# Design review: an antibody Fv against a Streptomyces helix-turn-helix protein

The starting design was an antibody Fv directed at a helix-turn-helix domain-containing protein from Streptomyces. All structures and binding effects described here were computed, and none was measured.

Target: MESQRLTPVEAGKIMGVSPQTLANWRWQGIGPTYVKLTPGRGGRIRYTRASVDAWMREREVDTGVAA

Starting design: VH: EVQLVQSGAEVKKPGASVKVSCKASGYTFTSHSIHWVRQAPGQGLEWIGGINIFLGEPKYRRKFQGRVTMTADTSTSTVYMELSSLRSEDTAVYYCTRSQLSRGHLSLAYWGQGTLVTVSS VL: DVQVTQSPSSLSASVGDRVTITCRSSQSITSSGEGSSLSWYLHKPGKAPQLLIYGASNRASGVPDRFSGSGSGTDFTLTISSLQPEDFATYYCLQLLFVPYTFGQGTKVEIK

Computed backbone of the complex, before any changes:
Amino acid sequence: MESQRLTPVEAGKIMGVSPQTLANWRWQGIGPTYVKLTPGRGGRIRYTRASVDAWMREREVDTGVAA
Amino acid sequence: EVQLVQSGAEVKKPGASVKVSCKASGYTFTSHSIHWVRQAPGQGLEWIGGINIFLGEPKYRRKFQGRVTMTADTSTSTVYMELSSLRSEDTAVYYCTRSQLSRGHLSLAYWGQGTLVTVSS
Amino acid sequence: DVQVTQSPSSLSASVGDRVTITCRSSQSITSSGEGSSLSWYLHKPGKAPQLLIYGASNRASGVPDRFSGSGSGTDFTLTISSLQPEDFATYYCLQLLFVPYTFGQGTKVEIK
Repeated sequence: MESQRLTPVEAGKIMGVSPQTLANWRWQGIGPTYVKLTPGRGGRIRYTRASVDAWMREREVDTGVAA
Repeated sequence: EVQLVQSGAEVKKPGASVKVSCKASGYTFTSHSIHWVRQAPGQGLEWIGGINIFLGEPKYRRKFQGRVTMTADTSTSTVYMELSSLRSEDTAVYYCTRSQLSRGHLSLAYWGQGTLVTVSS
Repeated sequence: DVQVTQSPSSLSASVGDRVTITCRSSQSITSSGEGSSLSWYLHKPGKAPQLLIYGASNRASGVPDRFSGSGSGTDFTLTISSLQPEDFATYYCLQLLFVPYTFGQGTKVEIK
């Protein structure tokens, strides 16, 4: 079953960051994996729930007990 | 190993244009942004702009808007910066640099060797 | 635009001295989801800048442990605990939260 698609607002709520922060991260080339629904500038962006969850897990590891 | 290799030094007259290349290797070219930073003689480092390669989207510092163009050629893994209407104050060493994400923090960890652009009459 | 100001602009010190450089931003560069988007660089004439510290306090790979960073919000510090001959250079902080990305004006560290 493919992962649920999330708008930037929905993803931001889960991740605890603003949609503006997510837009900045997309331009910077960081943050969760996303797709564009249409080619070209200004195309709508969707995140997958799997990519958001992976990003959250990675942050948990980064803040967990050092090895 | 991540490498950024820049084109050679350029000497230009005021009013001309210069196009500096930055060939990237050792990573997935479309997965990271490339930025350009310059240092004029006796001055500090100055961010000029950057390009998101996957999106094909550049952003520039306002003072360069209208004079700078950043492009990428994915077939050669090369980014270009073109600066037009050159002035003597554009004399500087120009660096390309690649973003890096480490422990959730962004930095500019990889740098080209620099390209000297001299603008003189 | 976020202004970033370093202090001092230059300093002279002897080998073995503790050196402290500060960086102040005109607005907070700490994000609730990312921590501080502040990095420190070393730059010598004829060489490319070298990343020393990222995320305000994390040493980059291969950077000696005499280099440390601290701070959050608007105030950040780079400390060299025991200055070595190879440490004379110009040091820059860089904020990476807001476009345009902005460097401090630099701090030149000279060995007496």

Numbering runs sequentially along each chain, and binder residues are marked VH or VL.

The Fv sat around target Trp27, with VH His35, VH Asn52, VH Lys59 and VL Val99 packed against it. VH Asn52 also hydrogen-bonded to the backbone of target Arg26 and Trp27. VH Phe54 and Leu55 together covered target Arg26, Tyr34 and Lys36, while VH Leu106 lay against target Gln28 and Ile30. Further hydrogen bonds joined VL Tyr101 to target Gln28, the VH Glu57 backbone to target Trp27, and the VL Gly33 backbone to target Arg59.

## Candidate 1

Given VH Asn52 to Ser, VH Ser99 to Thr and VL Leu96 to Phe, the binder was predicted to bind worse than the start. No reliable bound arrangement emerged. Serine may have been too short to reach the target backbone as asparagine had, but its effect could not be separated from the other two mutations. The start remained the working design.

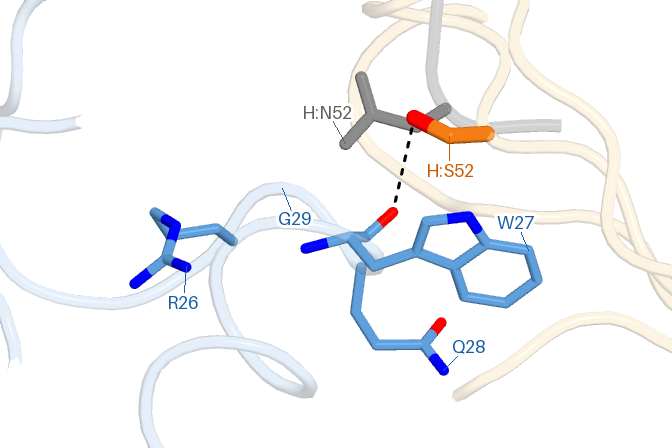
VH Asn52 to Ser beside target Arg26, Trp27, Gln28 and Gly29, with the old side chain gray, the new one orange and the target blue. Only one of the repeated predictions is pictured each time, with dashes for its possible hydrogen bonds; the text follows the consensus of the predictions, so the two can differ.

## Candidate 2

VH Asn52 to Asp and VL Glu34 to Leu were assessed together; the modelled binder underperformed the working design. Aspartate still lay against target Trp27 but lost the backbone hydrogen bonds, plausibly because it lacks asparagine's amide donor. The leucine gained packing against target Trp25 and Ile30, so a useful change may have been masked. The pair was set aside.

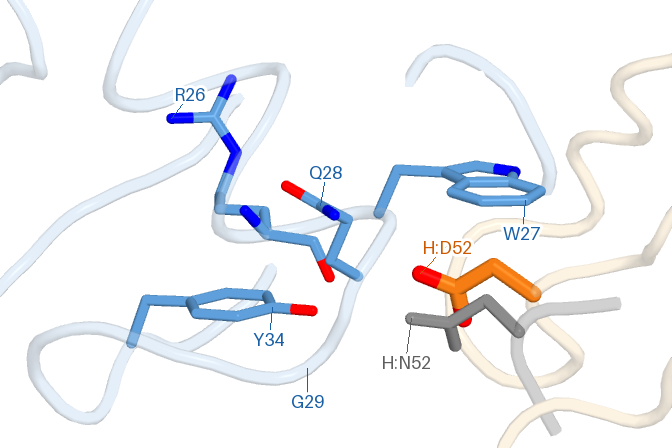
VH Asn52 to Asp, with target Arg26, Trp27, Gln28, Gly29 and Tyr34.

## Candidate 3

The short version for VL Glu34 to Ile: likely better binding. This CDR-L1 glutamate had only grazed target Trp25, whereas isoleucine settled against target Ile30. A nonpolar side chain presumably suited these hydrophobic neighbours better than a charged one. This became the working design.

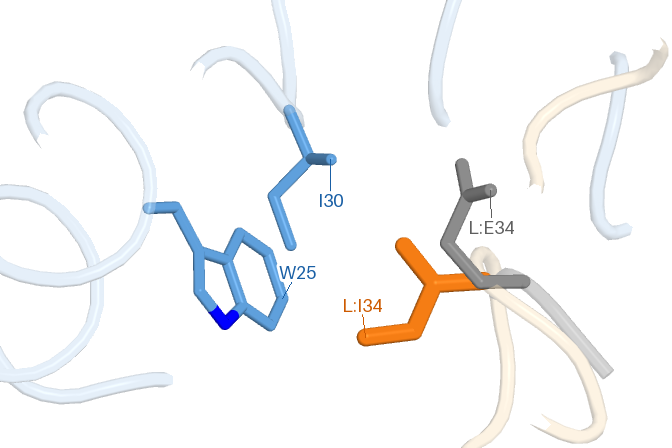
VL Glu34 to Ile near target Trp25 and Ile30, with the old binder laid onto the new pose.

## Candidate 4

With VL Ile34 changed to Trp, the binder was expected to bind about as before. The indole kept the contact with target Ile30 and also reached target Trp25, Gly31 and Trp55. The contacts did not explain why the wider coverage brought no gain. Isoleucine stayed.

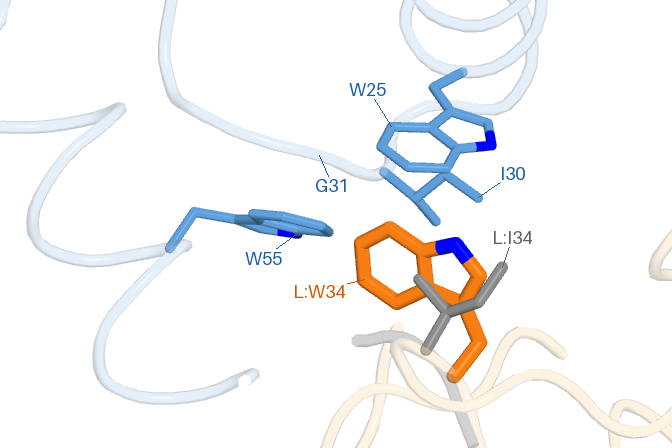
VL Ile34 to Trp among target Trp25, Ile30, Gly31 and Trp55.

## Candidate 5

When VH Ser33 to Val and VL Phe98 to Asp were assessed, the binder was predicted to outperform the working design. Neither old residue had engaged the target consistently. Valine in CDR-H1 now added nonpolar surface against target Trp27, and aspartate in CDR-L3 hydrogen-bonded to target Asn24. Meanwhile, target Gln28 lost a backbone hydrogen bond from VL Leu96 and packing from VL Val99. Either mutation could have supplied the net gain, and both were carried forward.

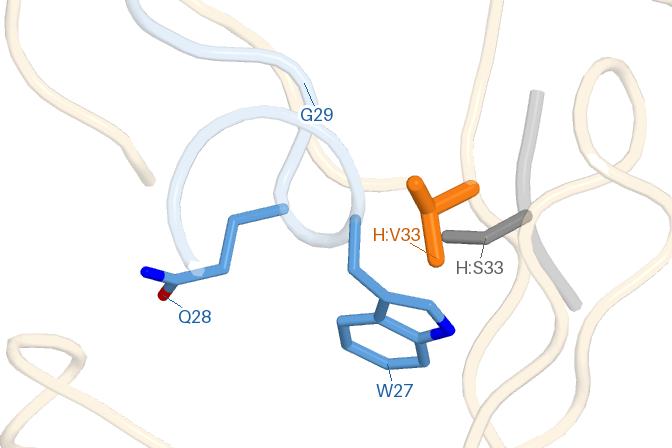
VH Ser33 to Val beside target Trp27, Gln28 and Gly29.

## Candidate 6

The short version for VH Val33 to Ile, VH Gly50 to Tyr and VH Pro58 to Leu: likely much worse binding. All three positions bordered target Trp27, and all gained bulk. Crowding was a reasonable inference, especially where tyrosine replaced glycine, but the binder could not be placed reliably enough to check. None was kept.

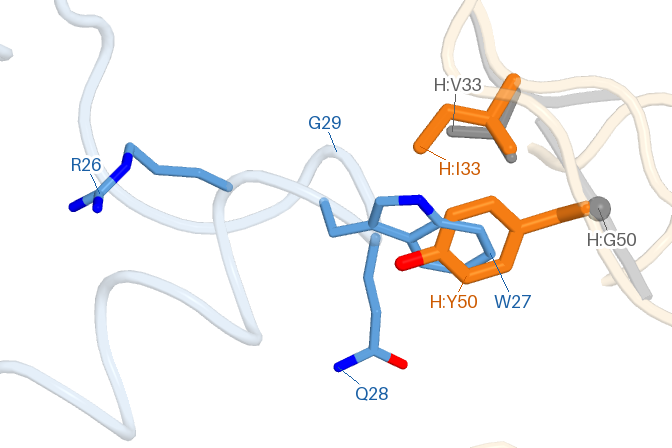
VH Val33 to Ile and VH Gly50 to Tyr laid onto the earlier design's pose, near target Arg26, Trp27, Gln28 and Gly29.

## Candidate 7

Given VH His35 to Phe, VH Asn52 to Gln and VH Gly104 to Glu, the binder was predicted to bind far worse. Phenylalanine and glutamine both kept their packing against target Trp27, and the glutamate merely brushed target Arg59. Glutamine held the hydrogen bond to the backbone of target Arg26 but lost the one to Trp27. Its extra methylene may have misplaced the amide, although the other mutations could have contributed. All were dropped.

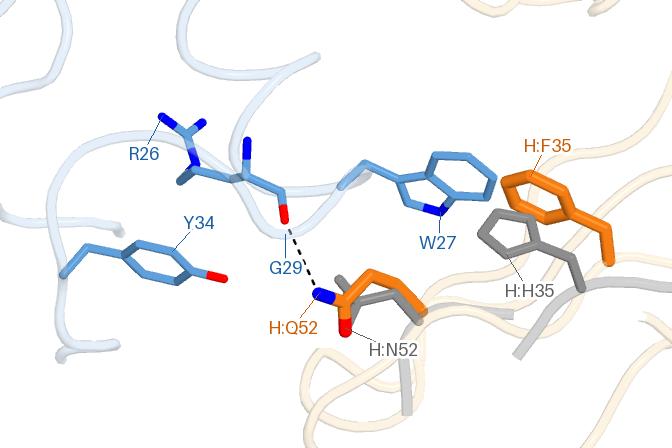
VH Asn52 to Gln and VH His35 to Phe, with target Arg26, Trp27, Gly29 and Tyr34.

## Candidate 8

VL Leu97 to Tyr was assessed; the modelled binder performed like the working design. The position lost its backbone hydrogen bond to target Gln28, while neighbouring VL Leu96 gained one, perhaps compensating. The bond between VL Asp98 and target Asn24 also disappeared, suggesting it was dispensable. Leucine was retained.

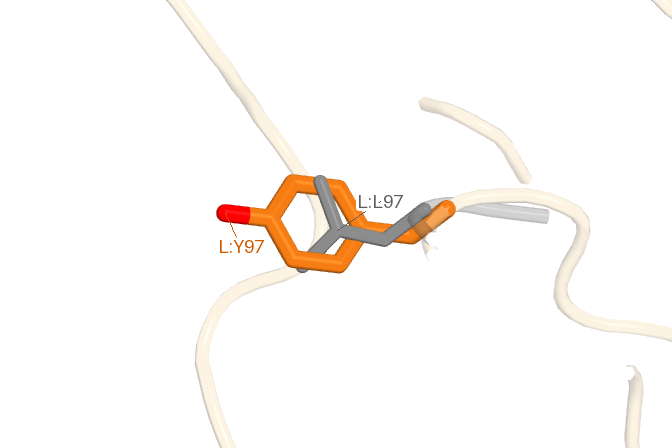
VL Leu97 to Tyr, with no target residue close enough to be drawn.

## Candidate 9

In short, VH Asn52 to Tyr with VH Leu55 to Ile likely meant much worse binding. The asparagine had bonded to the target backbone, and the leucine had rested on target Arg26 and Tyr34. The new contacts were uncertain because no dependable complex formed in the model. A bulky ring probably could not stand in for the small amide, though it was not tried alone. The working design stood.

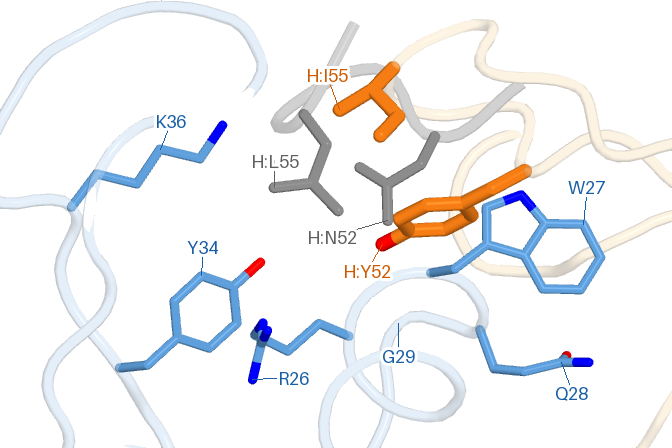
VH Asn52 to Tyr and VH Leu55 to Ile near target Arg26, Trp27, Tyr34 and Lys36.

## Candidate 10

With VH Leu55 changed to Val, the binder was expected to bind worse. Leucine's packing against target Arg26 and Tyr34 gave way to glancing contacts with target Tyr34, Lys36 and Arg41. Valine, a carbon shorter, apparently lacked the reach for this patch, and leucine stayed.

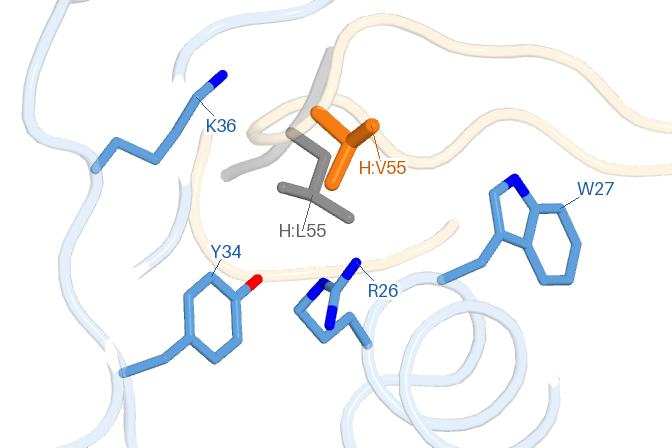
VH Leu55 to Val beside target Arg26, Trp27, Tyr34 and Lys36.

## Candidate 11

VH Leu55 to Glu, VL Gly33 to Leu and VL Leu96 to Ile were assessed together; predicted binding roughly matched the working design. Glutamate traded leucine's packing for a hydrogen bond to target Tyr34 and a salt bridge with target Lys36. VL Gly33 had by now only skimmed the target, whereas its replacement packed against target Trp25, Trp55 and Met56 and made a backbone hydrogen bond to target Arg59. VL position 96 remained marginal. Gains and losses may have cancelled, and nothing was carried forward.

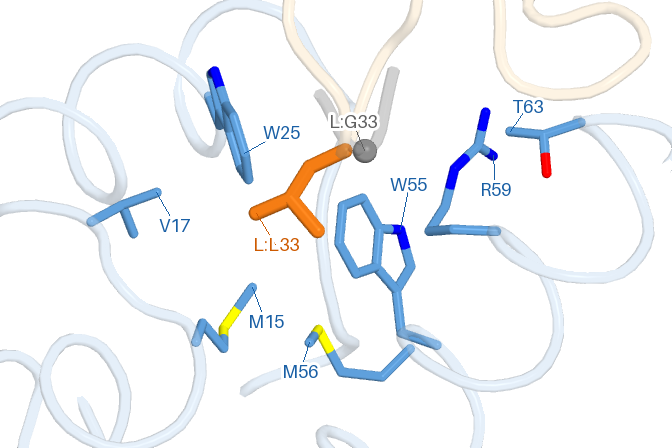
VL Gly33 to Leu among target Val17, Trp25, Trp55, Met56 and Arg59.

## Candidate 12

Given VH Glu57 to Thr, the binder was predicted to bind no differently. Packing shifted from target Trp27 to target Arg41, but the backbone hydrogen bond to Trp27 survived. A main-chain bond needs no particular side chain, which may explain the tolerance. Glutamate was kept.

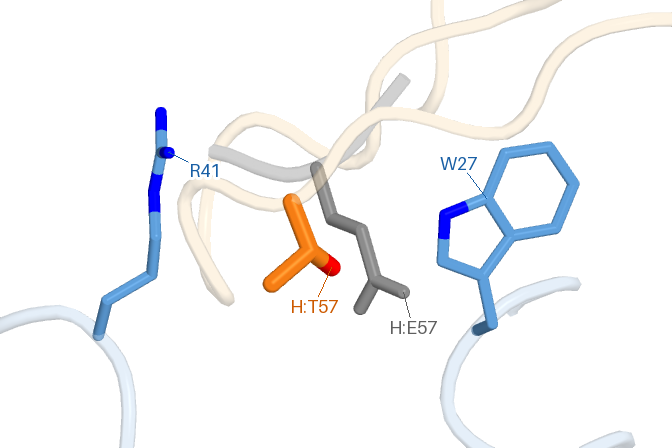
VH Glu57 to Thr, with target Trp27 and Arg41.

## Candidate 13

VH Gly104 to Tyr was assessed; computed binding was level with the working design. The CDR-H3 glycine had scarcely met target Asp62, and tyrosine now leaned on it. An aromatic ring probably gained little from covering a charged residue, and the mutation was not adopted.

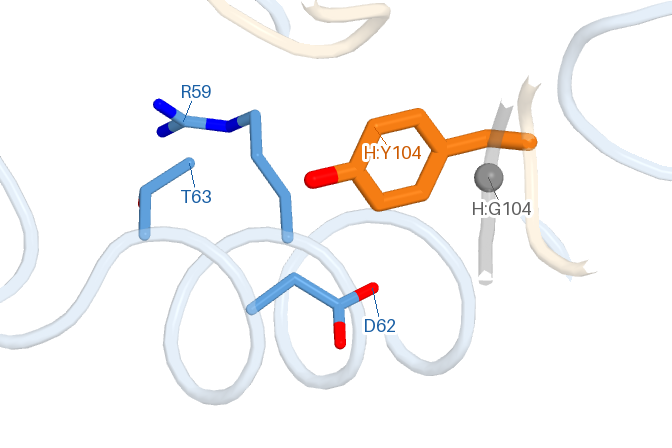
VH Gly104 to Tyr near target Arg59, Asp62 and Thr63.

## Candidate 14

The short version for VH Ile34 to Met, VL Gly33 to Phe and VL Ile34 to Leu: likely better binding. Where glycine had made only faint contact, phenylalanine nestled against target Val17, Trp25, Trp55 and Met56, with a backbone hydrogen bond to target Arg59. VL Leu34 spanned target Trp25 and Ile30, whereas the isoleucine at this stage had packed only against Trp25. VH position 34 had no steady target contact before or after. Fuller coverage of the hydrophobic patch was the likeliest explanation, though no mutation was isolated. All three entered the working design.

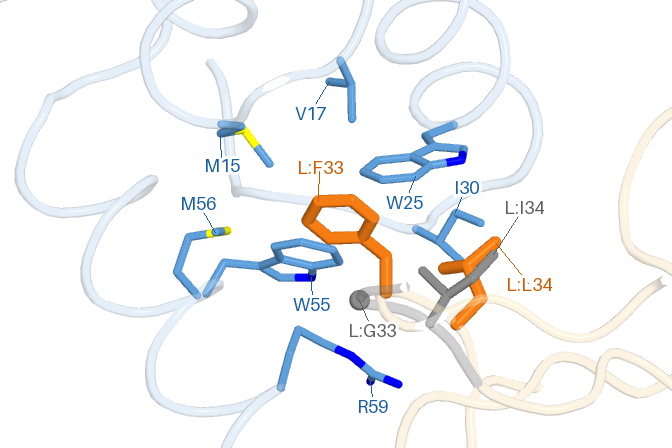
VL Gly33 to Phe and VL Ile34 to Leu, with target Val17, Trp25, Ile30, Trp55, Met56 and Arg59.

## Candidate 15

With VH Pro58 changed to Lys, the binder was expected to bind much the same. Proline had only brushed target Trp27 and Arg41, and lysine only brushed Trp27. The position seemed peripheral, and proline stayed.

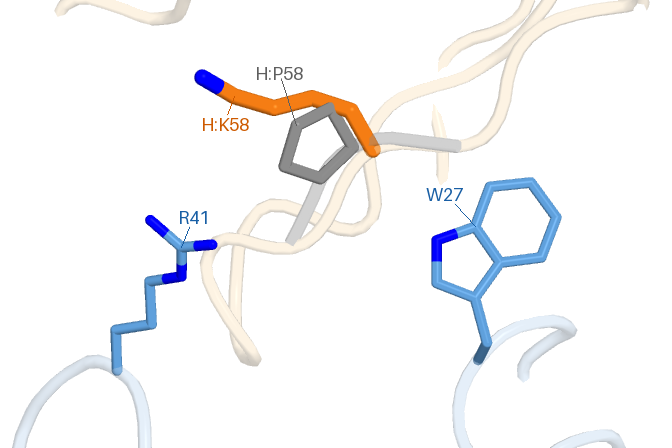
VH Pro58 to Lys near target Trp27 and Arg41.

## Candidate 16

VH Leu101 to Phe, VL Phe33 to Ala and VL Tyr101 to Val were assessed; the modelled binder fell far below the working design. Alanine kept only the contact with target Trp25, and valine lost tyrosine's hydrogen bond and packing at target Gln28. Elsewhere, VH Phe54 lost its packing against target Tyr34 and Lys36, as did VH Leu55 against target Arg26. VH Phe101 reached target Ile30 and Trp55, apparently too little to offset the losses. The cost could not be assigned to one mutation, and none was kept.

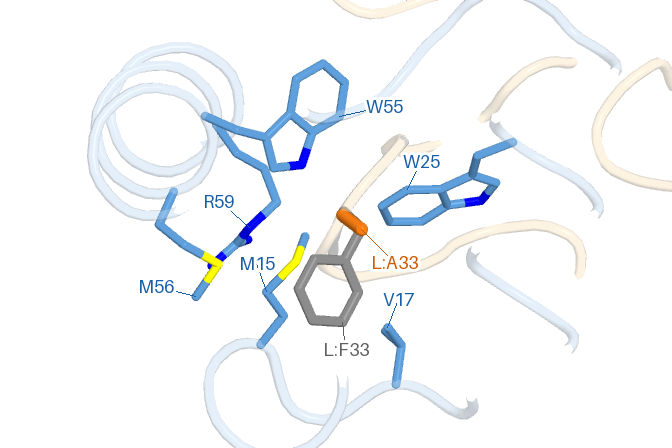
VL Phe33 to Ala among target Val17, Trp25, Trp55, Met56 and Arg59.

## The resulting design

Candidate 14 was the best overall, with a confidently modelled interface and far better predicted binding than the start. It carried VH Ser33 to Val, VH Ile34 to Met, VL Gly33 to Phe, VL Glu34 to Leu and VL Phe98 to Asp.

Final design: VH: EVQLVQSGAEVKKPGASVKVSCKASGYTFTSHVMHWVRQAPGQGLEWIGGINIFLGEPKYRRKFQGRVTMTADTSTSTVYMELSSLRSEDTAVYYCTRSQLSRGHLSLAYWGQGTLVTVSS VL: DVQVTQSPSSLSASVGDRVTITCRSSQSITSSFLGSSLSWYLHKPGKAPQLLIYGASNRASGVPDRFSGSGSGTDFTLTISSLQPEDFATYYCLQLLDVPYTFGQGTKVEIK

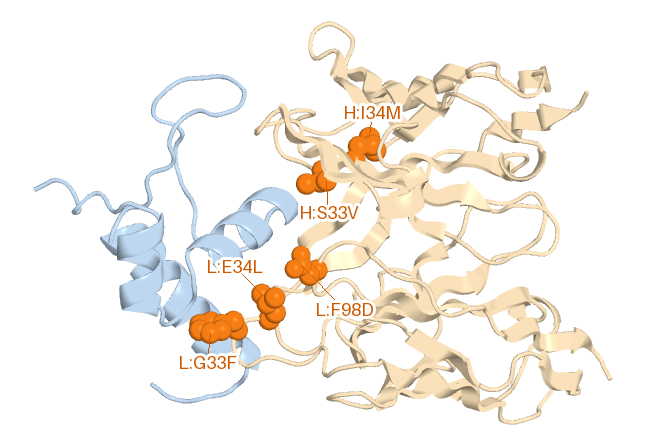
The whole final complex, with the target pale blue, the binder pale orange and side chains that differ from the start as orange spheres.

## What this target wants from a binder

The predictions favored a close fit around target Trp27, supplied by VH Val33, His35, Asn52, Glu57 and Lys59 together with VL Val99. VH position 52 appeared to need asparagine's short amide for bonding to the target backbone. Every candidate that replaced it fared worse, though each carried other mutations.

They also favored covering the hydrophobic patch of target Val17, Trp25, Ile30, Trp55 and Met56, best achieved with an aromatic ring at VL position 33 and a medium aliphatic side chain at VL position 34. Target Gln28 was held by VL Tyr101, the VL Leu97 backbone and VH Leu106. Beside VH Phe54, VH position 55 seemed to need enough length to reach target Tyr34 and Lys36, which leucine offered and glutamate possibly did too.

The predictions argued against shortening VH Leu55, placing glutamate at VL position 34, shrinking VL Phe33 and Tyr101 together, or adding bulk at several positions around target Trp27. Extra contact alone, as with VL Trp34 or VH Tyr104, brought no predicted gain.